The target is an ATPase with this sequence: MAVQLVSADSLARSNGVKIVVYGRSGLGKTMLACTMPNPIVLSAESGMLSLKRDNIERIWGPNNPSITYDIPVIQINTVEDLVAAETYLRTDPQGMQFNPILDSATEIAEQVLANAKKQVKDPRQAYGELIEQMTKTIKAFRDLPGRHVLLNFKEERSKDEGTGLTLAGPSMPGQKMGPATPYLTDEVFQLFIGQNPDGSKYRAFRTQPDFNADAKDRSGCLDEVEMPHIGHIINKIMGNGPQQQQ

The starting binder is a nanobody, numbered sequentially along its chain: QVQLVESGGGLVQTGGSLRLSCAASGRTSSIYSMGWFRQAPGKEREFVSSIILSDGSTFYANSVKGRFTISRDNAKNTVYLQMNSLKAEDTAVYYCAATGFNLITGFRPSLYQYWGQGTQVTVSS

Co-folded model of the target and the binder:
């Protein structure tokens, strides 16, 4: 049995870039969708006010070539809704051109579990099996070949057993899903608010671990703090930016 | 396995009205929403309006808001587009379309699985 070595660039070109982003409510995780090339959003919400064109234009201007202004959003209420979307993205020639965003995977899982509880007499009977089905389906999105994938999560803070410190990380319902989430992808970022010396605030990605926050960048291509623009991240990892073409 | 049949197109003067109908048949239980697209000569097919069949929620392109109204008759598996205050720029072939996705914005043609043959609407002065 032989071990093949491949570069991170080669893997990114063949598989697409898979990214986990987590952050507190109100930091603009949903707005990241407009920074993904050719995006499609899966959401538990019935409305997407932050993705209205006026809001995108206010932040990014009306003619930014790195931004998509008309973004499809599919509302997810059941695991069957999620599976149907995954199947379309995997098997339909037009579906294969979209890069999916689960916004958020946390809220989708919560909504699916809430809806399933309405249908059974004993919610615990359905809970474990449905959590496993949700995990499998989220991994299927991650594993879509040749696609860039963004998995948004709510931020959760928990005590790290080894250090005793409180650590920020992605949140999911169920004991097994939450702790496993940082291992889903090679790119795990915290969306956070920083402050400039003049007192003004900015949003950014943390791409390296901190005592208080989980993060990673296995590509080695990113700065420790990055602009919260998914297309920019993808270009750095793949080496396809305009200044880097040979 | 869903067939869509449009009717109601025609020639109308500026300021006039038309009502388009689209009847769905076949495996209609697989459809979450129905709507209308239009295509003028030399242009891409563009979204006009849609309605979610289960709850009646409606969506409109900015260019038609306040002038067009989409409605449904679930007993007949039919949706209607009432087009009022018609303008020359409304001239196009109008297509009925249906999707199995609960699509709430970004109404791309590629997300619709079923299409009618189209009906011509011509607005003249």
């Amino acid at each position: 049995m032989a071990v093949q070595l491949v570069s991170a660039d080669s893997l990114a070109r063949s598989n697409g870039v898979k990214i986990v982003v987590y952050g507190r409510s109100g930091l603009g995780k949903t707005m990241l969708a407009c920074t993904m090339p050719n995006p499609i959003v899966l959401s538990a919400e019935s409305g997407m006010l932050s993705l209205k064109r006026d809001n995108i234009e206010r932040i990014w201007g009306p003619n930014n070539p790195s931004i998509t202004y008309d973004i499809p959003v599919i509302q997810i209420n059941t695991v069957e809704d999620l599976v149907a979307a995954e199947t379309y993205l995997r098997t339909d020639p037009q579906g294969m051109q979209f890069n999916p965003i689960l916004d958020s995977a946390t809220e989708i899982a919560e909504q699916v579990l809430a809806n399933a509880k309405k249908q059974v007499k004993d919610p615990r009977q359905a809970y474990g099996e449905l959590i496993e089905q949700m995990t499998k389906t989220i991994k299927a999105f991650r594993d879509l070949p040749g696609r860039h994938v963004l998995l948004n999560f709510k931020e959760e803070r928990s005590k790290d057993e080894g250090t005793g410190l409180t650590l920020a990380g992605p949140s999911m319902p169920g004991q097994k899903m939450g702790p496993a989430t940082p291992y889903l992808t090679d790119e795990v970022f915290q969306l956070f608010i920083g402050q400039n010396p003049d007192g003004s605030k900015y949003r950014a990605f943390r791409t390296q671990p901190d005592f208080n926050a989980d993060a990673k960048d296995r590509s080695g291509c990113l700065d420790e703090v990055e602009m919260p623009h998914i297309g920019h991240i993808i270009n750095k990892i793949m080496g396809n930016g305009p200044q880097q073409q040979q | 396995q869903v067939q869509l049949v449009e009717s109601g197109g025609g020639l109308v003067q500026t300021g006039g009205s038309l009502r388009l109908s689209c009847a769905a048949s076949g495996r209609t239980s697989s459809i979450y929403s129905m709507g209308w697209f239009r295509q003028a000569p030399g242009k891409e097919r563009e979204f006009v309006s849609s309605i979610i069949l289960s709850d009646g929620s409606t969506f409109y392109a900015n260019s038609v808001k306040g002038r067009f109204t989409i409605s449904r008759d679930n007993a007949k598996n039919t949706v209607y587009l009432q087009m009022n205050s018609l303008k020359a720029e409304d001239t196009a072939v109008y297509y009925c379309a249906a999707t199995g996705f609960n699509l709430i914005t970004g109404f791309r043609p590629s997300l619709y699985q079923y299409w009618g043959q189209g009906t011509q609407v011509t607005v003249s002065s």

Structures and outcomes alike are computed rather than measured, so every verdict on binding is a prediction from a modeled interface score.

## Round 1: Positions 102, 103 and 111

Asn102Met + Leu103Ile + Leu111Tyr, all in the binder's CDR3 loop, is predicted to impair binding severely. Originally, Asn102 forms a backbone hydrogen bond with target Gln75, Leu103 brushes target Pro72 through Ile74, and Leu111 rests against target Pro72, Tyr88 and Phe98. The variant cannot be placed reliably, so contacts cannot identify the culprit. The starting design remains the incumbent.

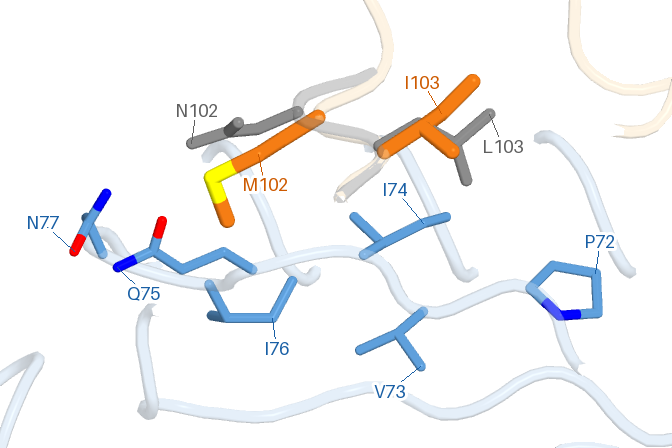
Asn102Met + Leu103Ile is overlaid on the earlier pose near target Pro72 through Asn77, with old side chains gray, new ones orange and target residues blue. Only one of the repeated predictions is pictured each time, with dashes for its possible hydrogen bonds; a bond that most other predictions lack is treated as absent in the text.

## Round 2: Position 108

With Arg108Ser, computed binding goes down sharply. The CDR3 arginine hydrogen-bonds to the backbone of target Asp70 and lies against Pro72 in the same loop, whereas serine makes no lasting contact. It is probably too short to span the gap.

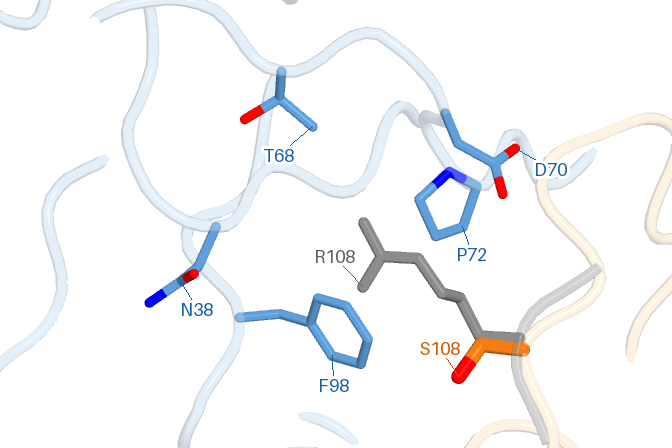
Arg108Ser is shown with target Asp70, Pro72 and Phe98.

## Round 3: Position 103

Leu103Ile is about level with the incumbent by the score and is not kept. Both isomers only graze target Val73 and Ile74, and a faint contact with target Pro72 disappears. Such a peripheral side chain apparently tolerates a change in branching.

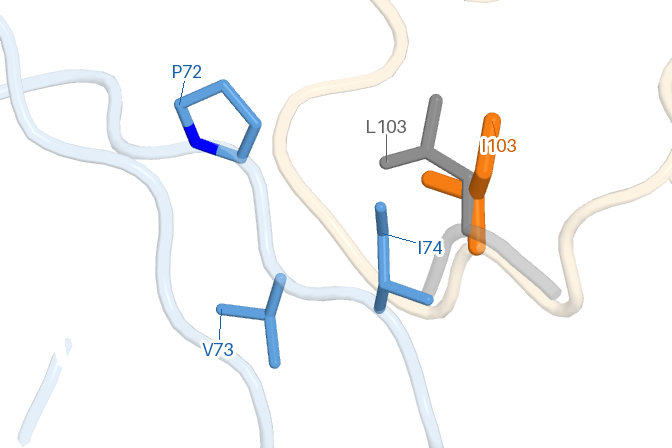
Leu103Ile appears beside target Pro72, Val73 and Ile74.

## Round 4: Positions 101, 106 and 107

The CDR3 variant Phe101Glu + Gly106Tyr + Phe107Asn is far less likely to bind, by the model. In the incumbent, Phe101 occupies a hydrophobic patch formed by target Ile74, Ala85 and Tyr88, Gly106 skims target Asp70 through Pro72, and Phe107 has no stable partner. Burying a charge in that patch or crowding the glycine site could be costly, but the variant has no dependable pose in which to check either idea.

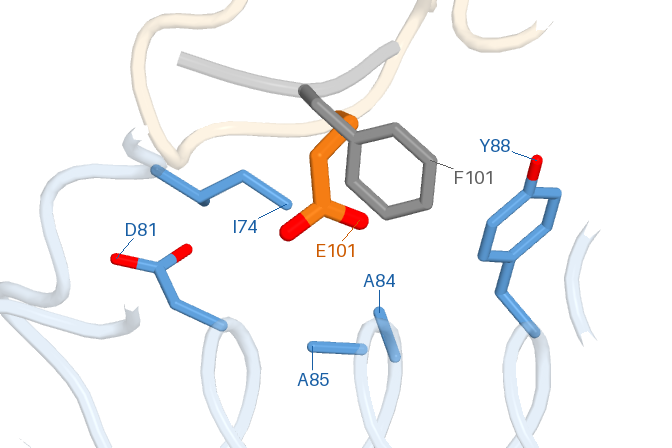
Phe101Glu is overlaid on the earlier pose near target Ile74, Ala85 and Tyr88.

## Round 5: Position 102

Asn102Ser is inferior by the score. The binder adopts a different pose: in place of the backbone pairing with target Gln75, Ser102 hydrogen-bonds to the backbones of target Arg58 and Ile59. Serine could in principle make the original bond, so asparagine may favor the original pose indirectly.

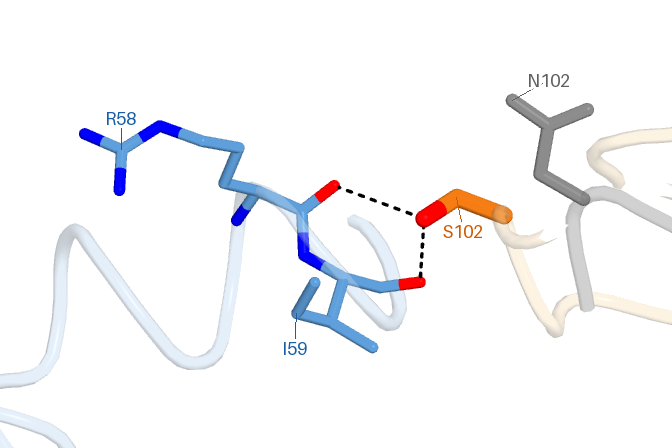
Asn102Ser is shown near target Arg58 and Ile59, with the old binder overlaid on the new pose.

## Round 6: Positions 107, 108 and 111

Computed binding falls steeply with Phe107Trp + Arg108Gly + Leu111Trp, and no trustworthy pose emerges. The mutations remove the arginine that reaches target Asp70, enlarge the residue facing target Pro72, Tyr88 and Phe98, and add bulk at the noncontacting position 107. Round 2 suggests that losing the arginine could suffice, leaving the effect of the tryptophans unknown.

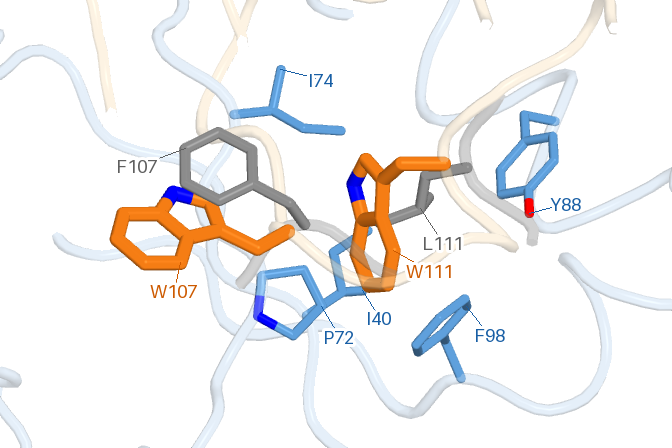
Phe107Trp + Leu111Trp is overlaid on the earlier pose near target Pro72, Tyr88 and Phe98.

## Round 7: Position 32

Tyr32Lys, in CDR1, is predicted to improve binding greatly, and the variant becomes the incumbent. Tyrosine hardly reaches Asp81 on a target helix, but lysine forms a salt bridge with it. A flexible, positively charged side chain suits this carboxylate and probably explains the gain. Binder Ile104 also picks up a contact with target Met48.

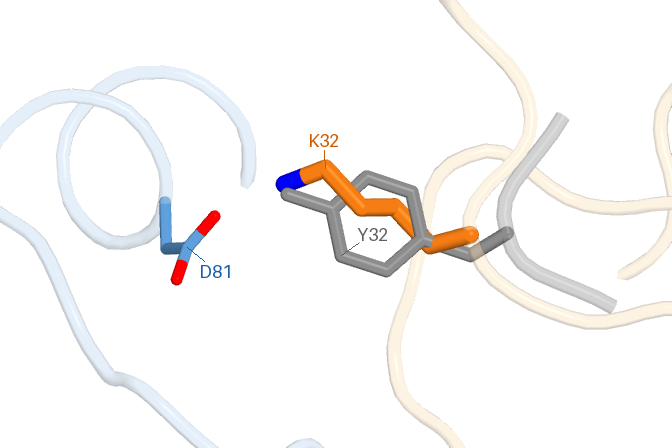
Tyr32Lys is shown opposite target Asp81.

## Round 8: Position 105

Thr105Ser is superior by the score and is carried forward with Lys32. Both residues lie against target Val73 and pair with its backbone, but serine adds a side-chain hydrogen bond to the backbone of target Ile71. Losing the methyl group may let the hydroxyl orient more freely. Next door in CDR3, Ile104 trades target Met48 for Gln75.

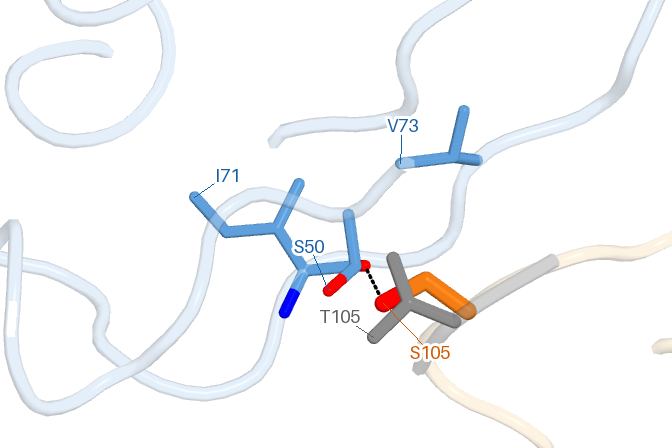
Thr105Ser appears with target Ser50, Ile71 and Val73.

## Round 9: Positions 101, 104 and 112

By the model, Phe101Val + Ile104Val + Tyr112Phe is less likely to bind than the incumbent. Val101 keeps target Ile74 and Ala85 but loses Ala84 and Tyr88, while Val104 keeps target Val73 but loses Gln75. Neither residue at 112 engages the target consistently. Reduced hydrophobic packing is a plausible cause, although binder Gln113 now meets target Tyr88.

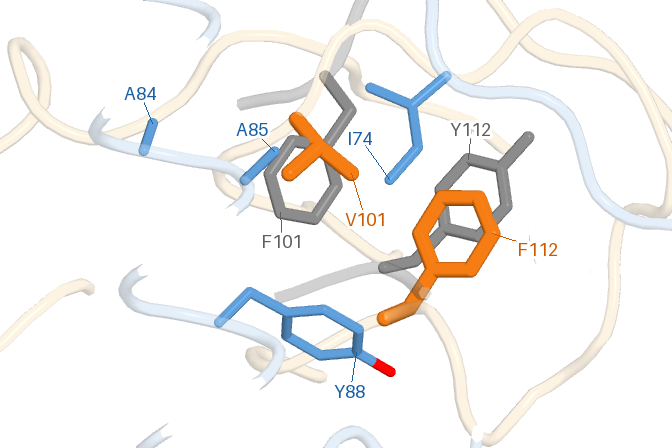
Phe101Val + Tyr112Phe is shown with target Ile74, Ala84, Ala85 and Tyr88.

## Round 10: Position 101

On its own, Phe101Val is predicted to impair binding. Here valine touches target Ile74 and Tyr88 but gives up Ala84 and Ala85 on the helix. It seems too small to cover the patch in this background, even though binder Gln113 again settles against target Tyr88.

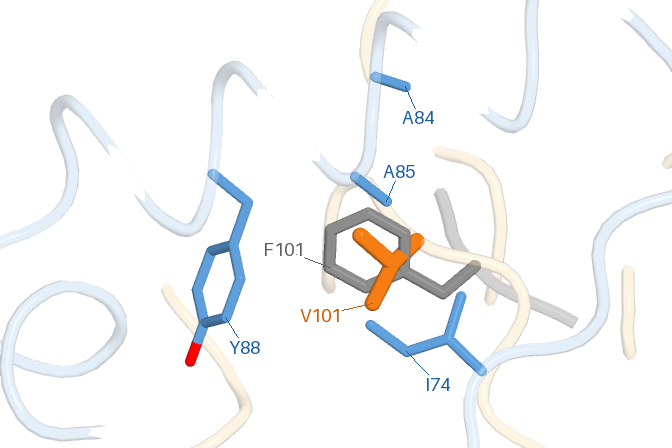
Phe101Val appears among target Ile74, Ala84, Ala85 and Tyr88.

## Round 11: Position 32

Lys32Asp sends computed binding down, so lysine stays. The salt bridge with target Asp81 gives way to neighboring negative charges, and binder Phe101 loses touch with target Ala84 and Ala85. This reversal supports the inference that complementary charge matters at position 32.

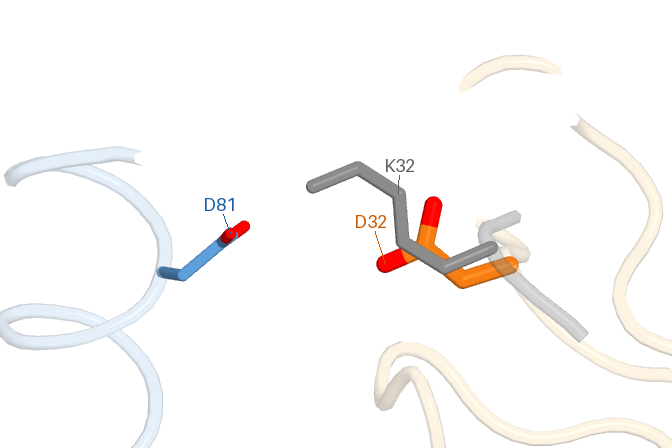
Lys32Asp is shown opposite target Asp81.

## Round 12: Positions 58, 103 and 106

Thr58Ile + Leu103Asn + Gly106Ser is far inferior by the score. In the incumbent, Thr58 in CDR2 has no persistent target contact, while Leu103 and Gly106 only skirt the target stretch from Asp70 to Ile74. These slight contacts do not explain the drop, and the variant's placement is uncertain. As in round 4, replacing glycine may disturb the loop's shape, but neither round isolates that mutation.

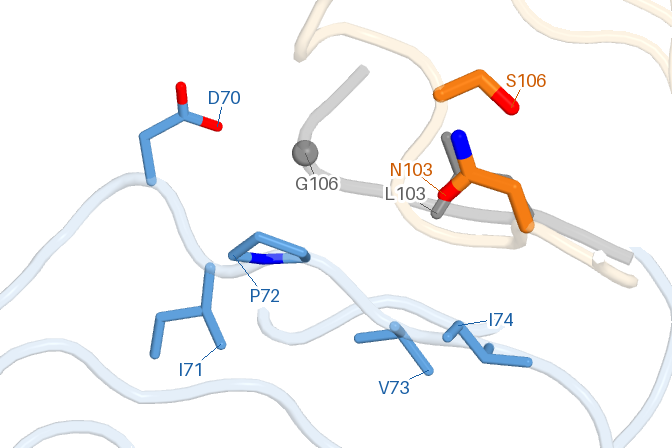
Leu103Asn + Gly106Ser is overlaid on the earlier pose along target Asp70 through Ile74.

## Round 13: Positions 99, 101 and 111

With Thr99Ile + Phe101Val + Leu111Tyr, computed binding goes up, and all three CDR3 mutations enter the incumbent. Ile99 reaches target Tyr88, where threonine had no regular contact. Val101 retains target Ile74, Ala85 and Tyr88 but loses Ala84, which binder Lys32 now touches. Tyr111 keeps target Pro72 and Phe98, adds Gln97, and replaces packing on Tyr88 with a hydrogen bond from its own backbone.

Elsewhere, binder Asn102 gains hydrogen bonds to target Asp81 and the Gln75 backbone. Binder Arg108 loses its hold on target Pro72 and the Asp70 backbone, and binder Ser110 loses its bond to target Tyr88. Since Phe101Val alone is unfavorable, its partners probably compensate by redistributing the packing, though neither can be credited separately.

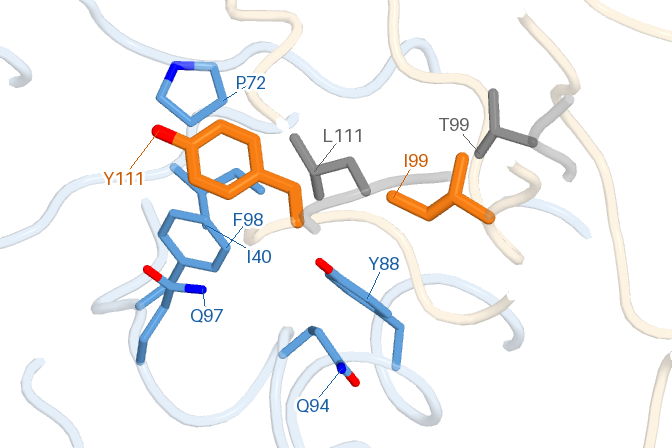
Thr99Ile + Leu111Tyr is shown with target Pro72, Tyr88, Gln97 and Phe98.

## Round 14: Position 104

Ile104Val leaves predicted binding essentially unchanged, and isoleucine is retained. Valine preserves the backbone pairing with target Val73 and the packing against Val73 and Gln75. The lost contact with target Ser46 appears to contribute little.

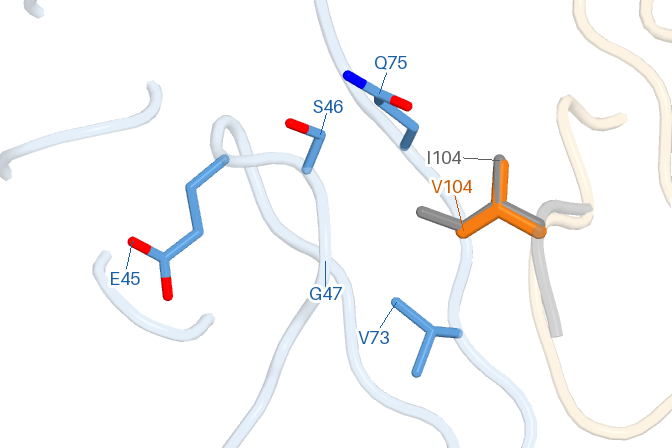
Ile104Val appears beside target Ser46, Val73 and Gln75.

## What the target wants

The best design carries Tyr32Lys + Thr99Ile + Phe101Val + Thr105Ser + Leu111Tyr and is, by the model, far more likely to bind than the starting nanobody. Its interface is predicted with confidence.

Final sequence: QVQLVESGGGLVQTGGSLRLSCAASGRTSSIKSMGWFRQAPGKEREFVSSIILSDGSTFYANSVKGRFTISRDNAKNTVYLQMNSLKAEDTAVYYCAAIGVNLISGFRPSYYQYWGQGTQVTVSS

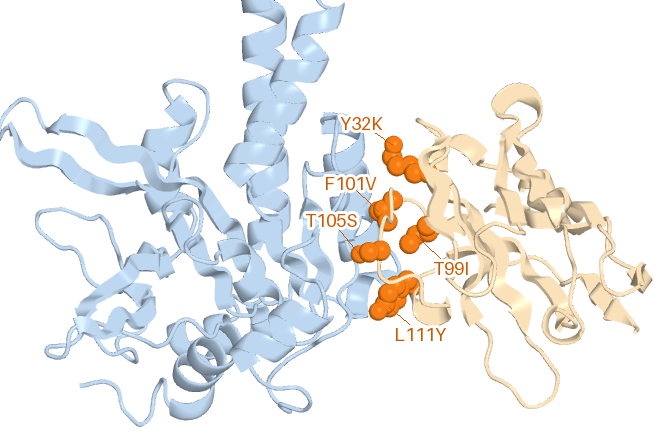
The final complex is shown with the target pale blue, the binder pale orange and the side chains that differ from the start as orange spheres.

The predictions favor a CDR3 that runs along the target strand from Val73 to Gln75. Asn102 and a branched hydrophobic residue at 104, isoleucine or valine, pair with its backbone, while a small hydroxyl side chain at 105 reaches the backbone of target Ile71 and Val73.

They also favor covering the adjacent hydrophobic surface. Binder position 101 serves target Ile74, Ala85 and Tyr88, either as phenylalanine or, better, as valine accompanied by Ile99 and Tyr111. Position 111 covers target Pro72 and Phe98. In the final model, binder Ser110 and Gln113 add hydrogen bonds to target Gln97 and Asp92, respectively.

Long, positive side chains complete that model, with salt bridges from binder Lys32 to target Asp81 and from binder Arg108 to target Asp70. The predictions argue against a negative charge at 32, a short residue at 108, serine at 102 and shrinking 101 alone. On weaker evidence from combined mutations, they also discourage placing a negative charge at 101 or replacing Gly106.